Engineer: The target is an HTH cro/C1-type domain-containing protein from unclassified Flavobacteriaceae.

Target sequence: MMSIHSRIEYIILQEKLSIAAFERQIGVGRNSLSTSLRKQSAISHEVITKIFEHFPRYSLDWILFGNKNPEDIEIEKLSAEIVSIIKQWRDLGAKNI

Starting antibody Fv, numbered sequentially along each chain: VH: QVQLQQSGAELAKPGASVNLSCKASGYTFTFNFLHWVKQRPGQGLEWIGYINPFRGDTSYNQQFKDKATLTADKSSSTAYMQLSRLTYEDSSVYYCARLPVFSFDNNYGKAVWGTGTTVTVSS VL: DVLMTQIPLSLPVSLGDQASISCRSSQNIDEDDLFNYLEWYLQKPGQSPKLLIYKSSNRASGVPDRFSGSGSGTDFTLKISRVEAEDLGVYYCFQQDFDTSTFGSGTKLEIK

Folding the sequences together gives this model.
């Protein structure tokens, strides 16, 4: 299973950024994330929040826990009412949430 | 465990096209890039390009931009390379490979190569 | 595009010798990024390439410690402290880059 460090590295790779450019875009200190990635040390919730704020296409659930696929979790952002409607349509042959 | 299964040998005429496949198993297909590499008989390795199965984007060696087309099918965990307008110089072994892209993780110790597909171009 | 110059092209040795293979990049390789790395591969006859060294100096899983990589920037070296018969084949340096990647020309390690 990918570590949180590997999932963050994957995001950086997908956005085609250097680590330094990624740090600048999310507003963290120079080399702070690079050092945490290199040493595989703890990633603060503040850093994770900044990643999600600047790159919201990646699910927090995937970033934190590696659950499912980063993009398949978009449905979890729907309101509870919309999710319920999608489940009803799935039982009738429509796509799930 | 992690495997890349490549399609069988191809025999083609000059001017034709061939399609090569590379089926991945034992890892999450969309989380790694797949690279393609050419080796002519008795020659060195030439990097052709990669495909990112997650987004479908590609990168090519300039020498292969008009020769190779890389695609991937997430549902079958299979990458494809089409070689077009074949010439005798396209006769080679073609490898697919999962190369490490995460520098700080143990994944770098686990490069995986296919066994290669031989393409022979002859009249 | 990065040009990788590999020296020598052929390296005849006796078993037990030390061997040294050089690789020079036309551009600086800053291995603090996720996409700009120097790797070493061995290809034995009739086989797919096998990763020996990643990030210029880290041995891949299962690679004997007689293999060592060193260098930074533009100049990189692979050393084999005591050559064994199983070490014979063609060695390639490889610069993995996010946009493009490049193999060196190869060094054939062979018995005198």
């Amino acid at each position: 299973m990918m570590s949180i460090h590997s999932r963050i590295e994957y995001i950086i790779l997908q956005e085609k950024l250097s680590i330094a450019a990624f740090e600048r875009q999310i507003g963290v200190g120079r080399n702070s994330l690079s050092t945490s990635l290199r040493k595989q040390s703890a990633i603060s919730h503040e850093v994770i929040t900044k990643i999600f704020e600047h790159f919201p296409r990646y699910s927090l659930d995937w970033i934190l826990f590696g659950n499912k696929n980063p993009e398949d979790i978009e449905i979890e952002k729907l309101s509870a009412e919309i999710v319920s409607i999608i489940k009803q349509w799935r039982d009738l042959g429509a796509k799930n949430i | 465990q992690v495997q890349l299964q490549q399609s069988g040998a191809e025999l083609a005429k000059p001017g034709a096209s061939v399609n090569l496949s590379c089926k991945a198993s034992g890892y999450t297909f969309t989380f790694n890039f797949l690279h393609w590499v050419k080796q002519r008989p008795g020659q060195g390795l030439e990097w052709i390009g990669y495909i990112n199965p997650f987004r479908g984007d590609t990168s090519y060696n300039q020498q292969f931009k008009d020769k190779a087309t890389l695609t991937a099918d997430k549902s079958s965990s299979t990458a494809y390379m089409q070689l077009s307008r074949l010439t005798y110089e396209d006769s080679s072994v073609y490898y697919c490979a999962r190369l490490p892209v995460f520098s700080f993780d143990n994944n770098y110790g686990k490069a995986v190569w296919g066994t290669g597909t031989t393409v022979t171009v002859s009249s | 595009d990065v040009l990788m110059t590999q020296i020598p092209l052929s390296l005849p040795v006796s078993l037990g010798d030390q061997a040294s293979i050089s690789c020079r990049s036309s551009q600086n390789i800053d291995e603090d990024d996720l996409f700009n790395y120097l790797e070493w591969y061995l290809q034995k006859p009739g086989q797919s390439p096998k990763l020996l060294i990643y990030k210029s100096s880290n041995r891949a899983s299962g690679v004997p410690d007689r293999f060592s990589g060193s260098g930074s920037g533009t100049d990189f070296t692979l050393k084999i402290s005591r050559v064994e018969a199983e070490d014979l084949g063609v060695y390639y340096c490889f610069q993995q880059d996010f946009d493009t990647s490049t193999f060196g020309s190869g060094t054939k390690l062979e018995i005198k």

Analyst: Every structure and outcome here comes from a computer prediction, and none from an assay.

Engineer: What happens with proline in place of VH Phe104 and arginine in place of VL Leu34?

Analyst: The candidate is predicted to bind more weakly than the starting design, which remains the incumbent. The pose shifts, and position 104 in CDR-H3 leaves the target's Glu9, Ile19, Leu37, Arg38 and Gln40 for Tyr10, Trp62 and Pro70. In CDR-L1, Leu34 rests against the target's Glu9, Ile12 and Ile19, whereas arginine only grazes Ile19. VH Phe31 also loses target Met2 and Tyr10. Either mutation could be responsible.

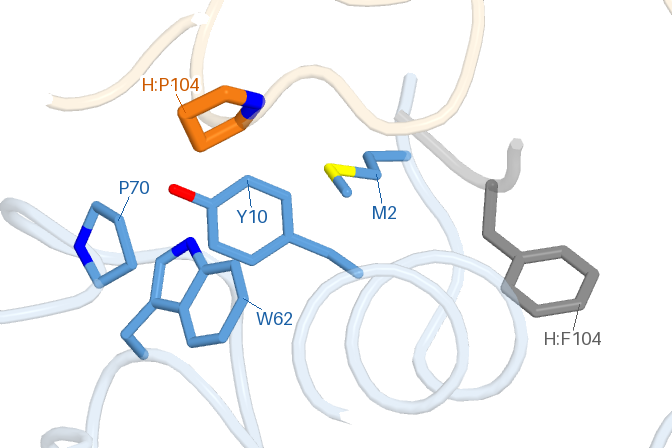
Proline in place of VH Phe104, with the old side chain gray, the new one orange and target Met2, Tyr10, Trp62 and Pro70 blue. The close-ups each come from a single predicted structure, whose polar contacts are dashed; some don't hold up in repeat predictions, and the text doesn't count them.

Engineer: And tryptophan in place of VH Asp57, with valine in place of VH Phe102?

Analyst: That pair underperforms in silico. Asp57 in CDR-H2 forms a salt bridge with the target's Lys16, while tryptophan can only lie against it. Position 102 just brushes target Glu9 with either side chain. The lost charge pairing is the likelier cause, though it isn't tested alone.

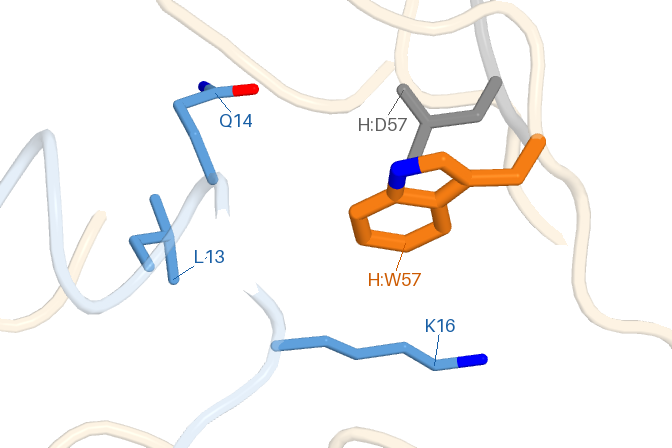
Tryptophan in place of VH Asp57, with target Leu13, Gln14 and Lys16.

Engineer: What about aspartate in place of VH Phe104?

Analyst: It is computed to be favorable and becomes the incumbent. The ring's packing and the backbone hydrogen bond to target Gln40 give way to hydrogen bonds with target Ser3 and Ser6, taken over from VH Asp105. VH Ser103 also gains a backbone hydrogen bond to target Glu9. A small polar residue may let the loop settle better among these polar groups.

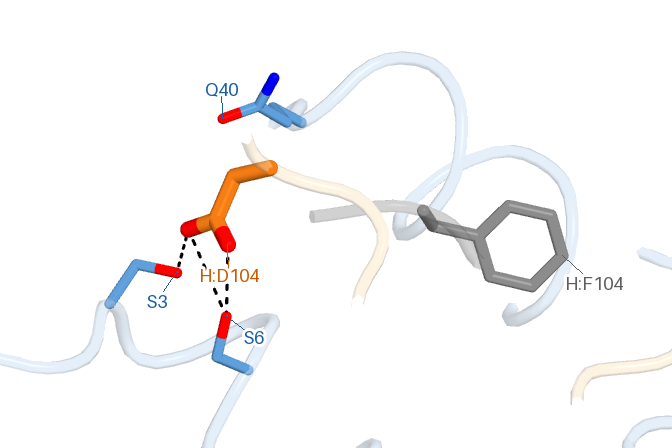
Aspartate in place of VH Phe104, with target Ser3, Ser6 and Gln40.

Engineer: How does leucine in place of VH Arg55 fare, alongside isoleucine in place of VH Val101?

Analyst: Weaker binding is predicted, so the incumbent stays. Here Arg55 in CDR-H2 forms a salt bridge with the target's Glu15 and hydrogen bonds to Tyr58 and the Gln14 backbone. Leucine can supply none of these and makes only glancing contact. Position 101 meets target Leu13 either way, so the arginine's polar network looks like the main loss.

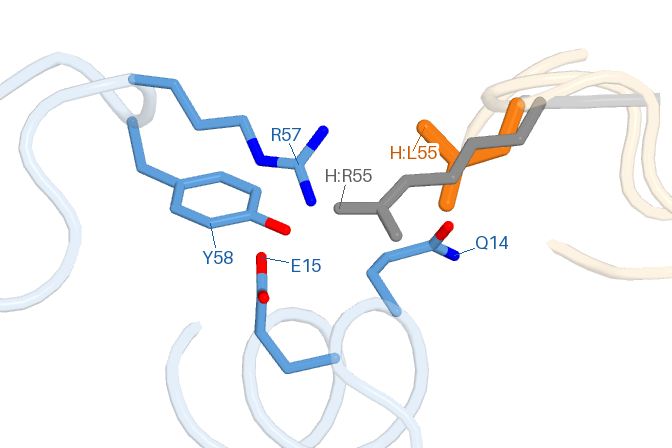
Leucine in place of VH Arg55, with target Gln14, Glu15, Arg57 and Tyr58.

Engineer: And isoleucine in place of VH Ser103?

Analyst: It is computed to be strongly unfavorable. Serine in this CDR-H3 position hydrogen bonds to the target's Glu9 through both its side chain and its backbone. Isoleucine has no hydroxyl and holds no stable contact with the target. In this incumbent, apparently, nothing makes up for that.

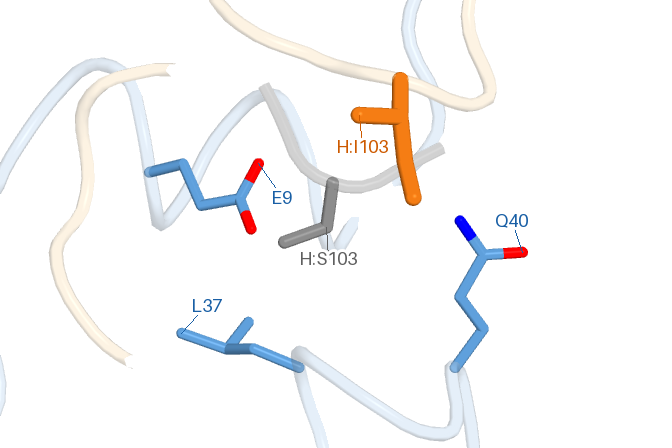
Isoleucine in place of VH Ser103, with target Glu9, Leu37 and Gln40.

Engineer: Suppose isoleucine in place of VH Ser103 comes with phenylalanine in place of VL Leu34.

Analyst: The pair underperforms by a wide margin in silico. The hydrogen bonds to target Glu9 disappear again, and the pose moves. Leu34 reaches the target's Glu9, Ile12, Leu13 and Ile19, but phenylalanine keeps only Glu9, giving up the hydrophobic partners.

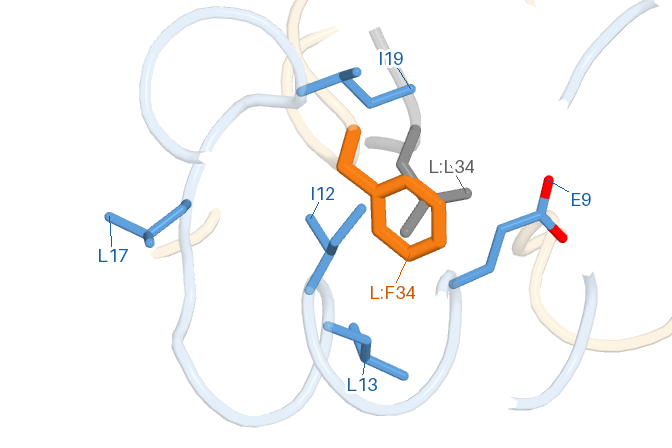
Phenylalanine in place of VL Leu34, with target Glu9, Ile12, Leu13 and Ile19.

Engineer: What of tyrosine in place of VH Phe31 and glutamate in place of VH Phe54?

Analyst: This candidate is predicted to bind more tightly, and both mutations carry forward. Tyr31 in CDR-H1 preserves the ring's fit against the target's Met2, Tyr10, Trp62 and Pro70 and adds a hydrogen bond to Trp62. Glu54 in CDR-H2 still meets target Gln14 but sits near the like charge of target Glu71. The new hydrogen bond is a plausible benefit, although neither mutation can claim the credit alone.

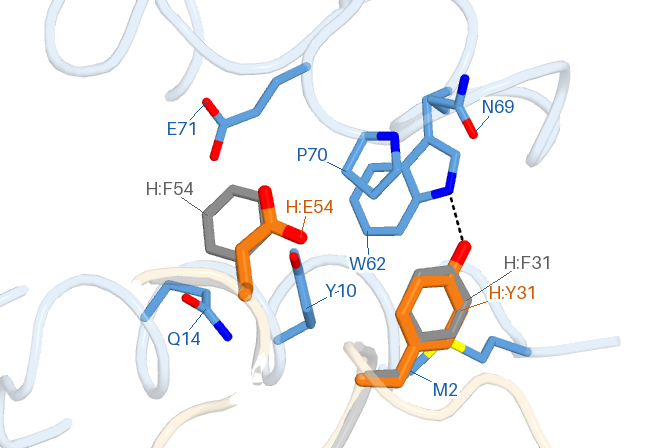
Tyrosine in place of VH Phe31 and glutamate in place of VH Phe54, with target Tyr10, Gln14, Trp62 and Glu71.

Engineer: How about isoleucine in place of VH Ser103 with leucine in place of VL Phe98?

Analyst: It outperforms the incumbent in silico and replaces it, with both mutations kept. Ile103 still forfeits the hydrogen bonds to target Glu9, and VH Val101 loses target Leu13. But Leu98 in CDR-L3 settles against target Lys16, which phenylalanine hardly reaches. VH Tyr50 also gains contact with that lysine, VH Asp104 with target Gln40, and VL Phe35 with target Ile12. These gains may offset the losses. Since the incumbent has also changed since the earlier Ile103 candidates, the reversal can't be assigned to Leu98 alone.

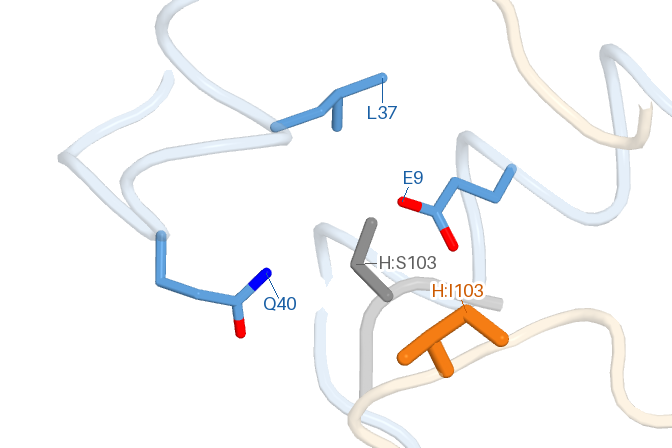
Isoleucine in place of VH Ser103, with target Glu9, Leu37 and Gln40.

Engineer: And glutamine in place of VH Tyr31, plus phenylalanine in place of VH Arg55?

Analyst: Much weaker binding is predicted. The model cannot place this candidate reliably, so its contacts are unknown. It gives up the ring lying against target Met2, Tyr10 and Pro70, and the positive charge that now pairs with both target Glu15 and Glu71. Either loss could matter.

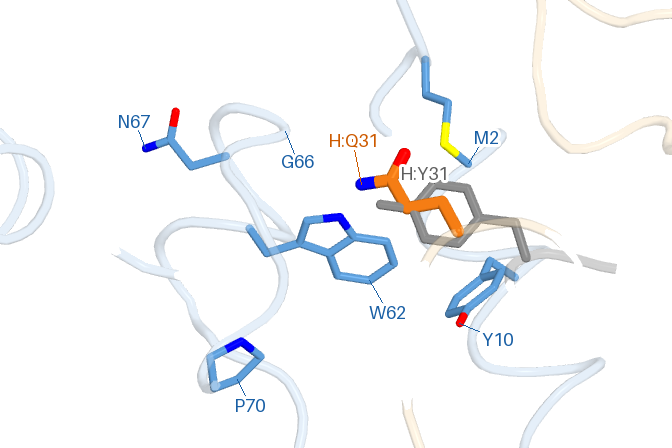
Glutamine in place of VH Tyr31, with target Met2, Tyr10, Trp62 and Pro70.

Engineer: What does phenylalanine in place of VL Leu34 do by itself?

Analyst: It is computed to be unfavorable. The ring keeps the target's Glu9 and Ile12 but loses Ile19. New hydrogen bonds from the VH Ile103 backbone to target Glu9 and from VH Asp104 to target Ser3 don't compensate. Branched leucine probably fits between the target's isoleucines better than a flat ring does.

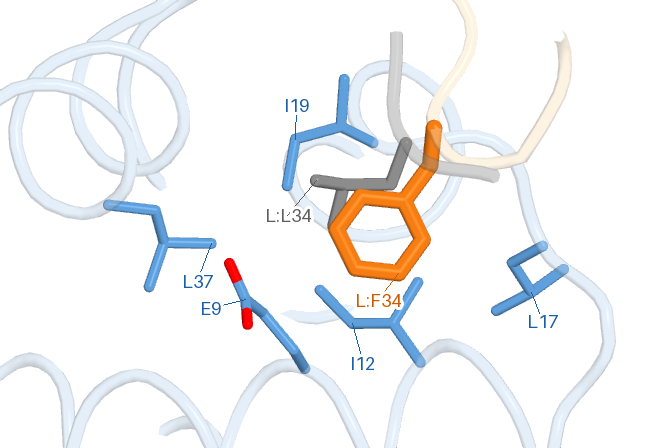
Phenylalanine in place of VL Leu34, with target Glu9, Ile12 and Ile19.

Engineer: And phenylalanine in place of VL Leu34 together with methionine in place of VH Lys110?

Analyst: That falls far below the incumbent in silico, with no trustworthy pose. Lys110 in CDR-H3 has no lasting contact with the target, so contacts don't explain why this is worse than Phe34 alone. An indirect effect on the loop is possible.

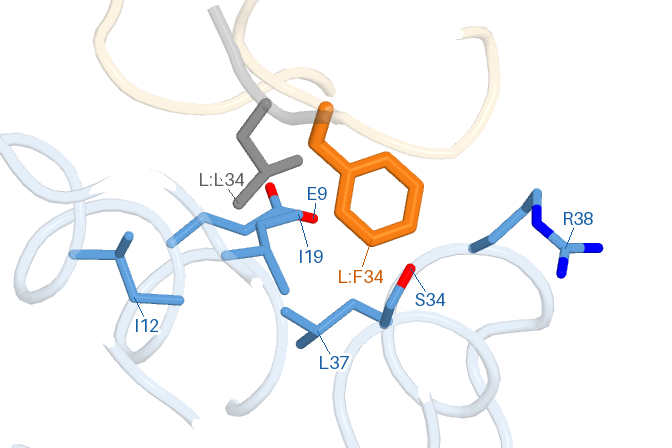
Phenylalanine in place of VL Leu34, with target Glu9, Ile12 and Ile19.

Engineer: How does threonine in place of VH Asn52 do with aspartate in place of VL Phe35?

Analyst: The pair is computed to be highly unfavorable, and its placement is uncertain. In the incumbent, Asn52 in CDR-H2 hydrogen bonds to target Gln14, and Phe35 in CDR-L1 covers target Glu9, Ile12 and Leu13. Threonine may be too short for that bond, while aspartate would bring negative charge to a mostly hydrophobic patch beside a glutamate.

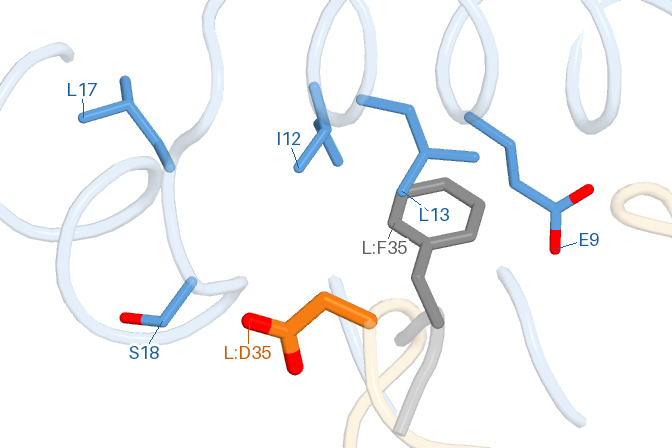
Aspartate in place of VL Phe35, with target Glu9, Ile12 and Leu13.

Engineer: What about glutamate in place of VH Arg55 and tryptophan in place of VH Tyr108?

Analyst: It is predicted to bind far more weakly, and no dependable pose emerges. Reversing the charge at 55 would presumably turn attraction to target Glu15 and Glu71 into repulsion. Tyr108 in CDR-H3 leans on target Met2, and a larger ring might disturb that too.

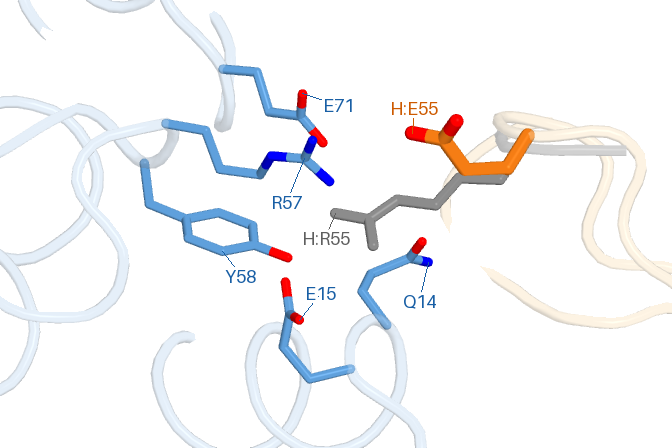
Glutamate in place of VH Arg55, with target Gln14, Glu15, Arg57, Tyr58 and Glu71.

Engineer: And glutamine in place of VH Tyr31, with leucine in place of VH Phe102?

Analyst: This underperforms heavily in silico, leaving the pose unresolved. Phe102, once peripheral, lies against the target's Met2, Ser6, Glu9, Tyr10 and Leu13 in this incumbent. It shares Met2 and Tyr10 with VH Tyr31, so removing both rings probably leaves that surface poorly covered.

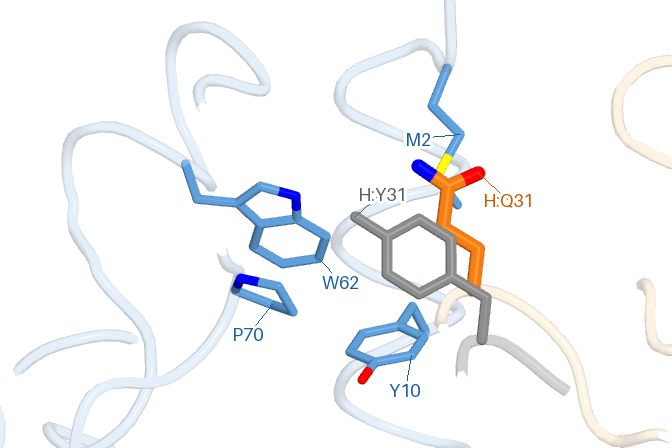
Glutamine in place of VH Tyr31, with target Met2, Tyr10, Trp62 and Pro70.

Engineer: What happens with aspartate in place of VH Tyr31 and tyrosine in place of VH Phe33?

Analyst: The computed effect is very unfavorable, and the model settles on no convincing arrangement. Aspartate would put a short, charged group where a ring meets largely hydrophobic target residues. Phe33 in CDR-H1 contacts target Leu13 and Lys16, and there may be no room for an added hydroxyl. Their separate effects are unknown.

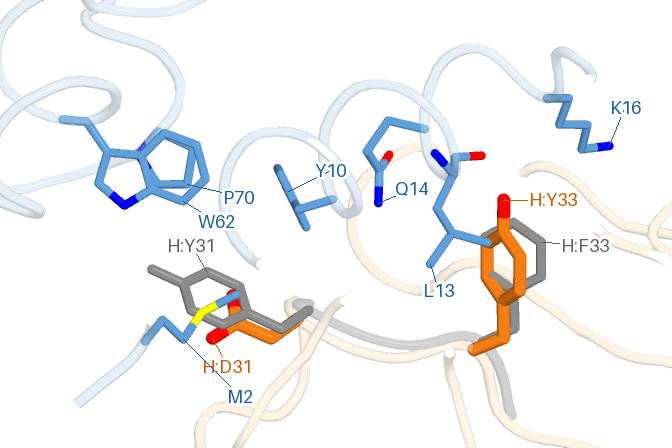
Aspartate in place of VH Tyr31 and tyrosine in place of VH Phe33, with target Tyr10, Leu13, Lys16 and Trp62.

Engineer: Which design comes out best overall?

Analyst: The incumbent carrying VH Tyr31, Glu54, Ile103 and Asp104 with VL Leu98. It is predicted to bind much more tightly than the starting design, and its interface is modelled with confidence.

Final sequences: VH: QVQLQQSGAELAKPGASVNLSCKASGYTFTYNFLHWVKQRPGQGLEWIGYINPERGDTSYNQQFKDKATLTADKSSSTAYMQLSRLTYEDSSVYYCARLPVFIDDNNYGKAVWGTGTTVTVSS VL: DVLMTQIPLSLPVSLGDQASISCRSSQNIDEDDLFNYLEWYLQKPGQSPKLLIYKSSNRASGVPDRFSGSGSGTDFTLKISRVEAEDLGVYYCFQQDLDTSTFGSGTKLEIK

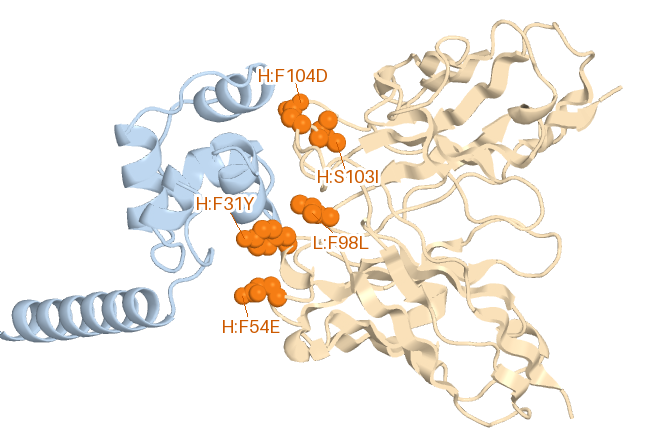
The final complex, with the target pale blue, the binder pale orange and the side chains that differ from the start as orange spheres.

Engineer: So what does this target want from a binder?

Analyst: The predictions favor hydrophobic cover for the target helix bearing Tyr10, Ile12 and Leu13, with polar partners around it. That means aromatic rings at VH 31, 33 and 102 and VL 35, with the VH Tyr31 hydroxyl reaching target Trp62, and leucine at VL 34 against target Ile12 and Ile19. Among the polar contacts, they favor VH Arg55 for target Glu15 and Glu71, VH Asn52 for target Gln14, and aspartate at VH 104 near target Gln40. Target Lys16 is met by the charge of VH Asp57, supported by VH Tyr50 and VL Leu98.

They disfavor phenylalanine at VL 34, and isoleucine at VH 103 unless the surrounding design accommodates it. Candidates that remove the ring at VH 31 or VL 35, or the charge at VH 55 or 57, also fare worse, though each carries a second mutation, so those warnings are less certain.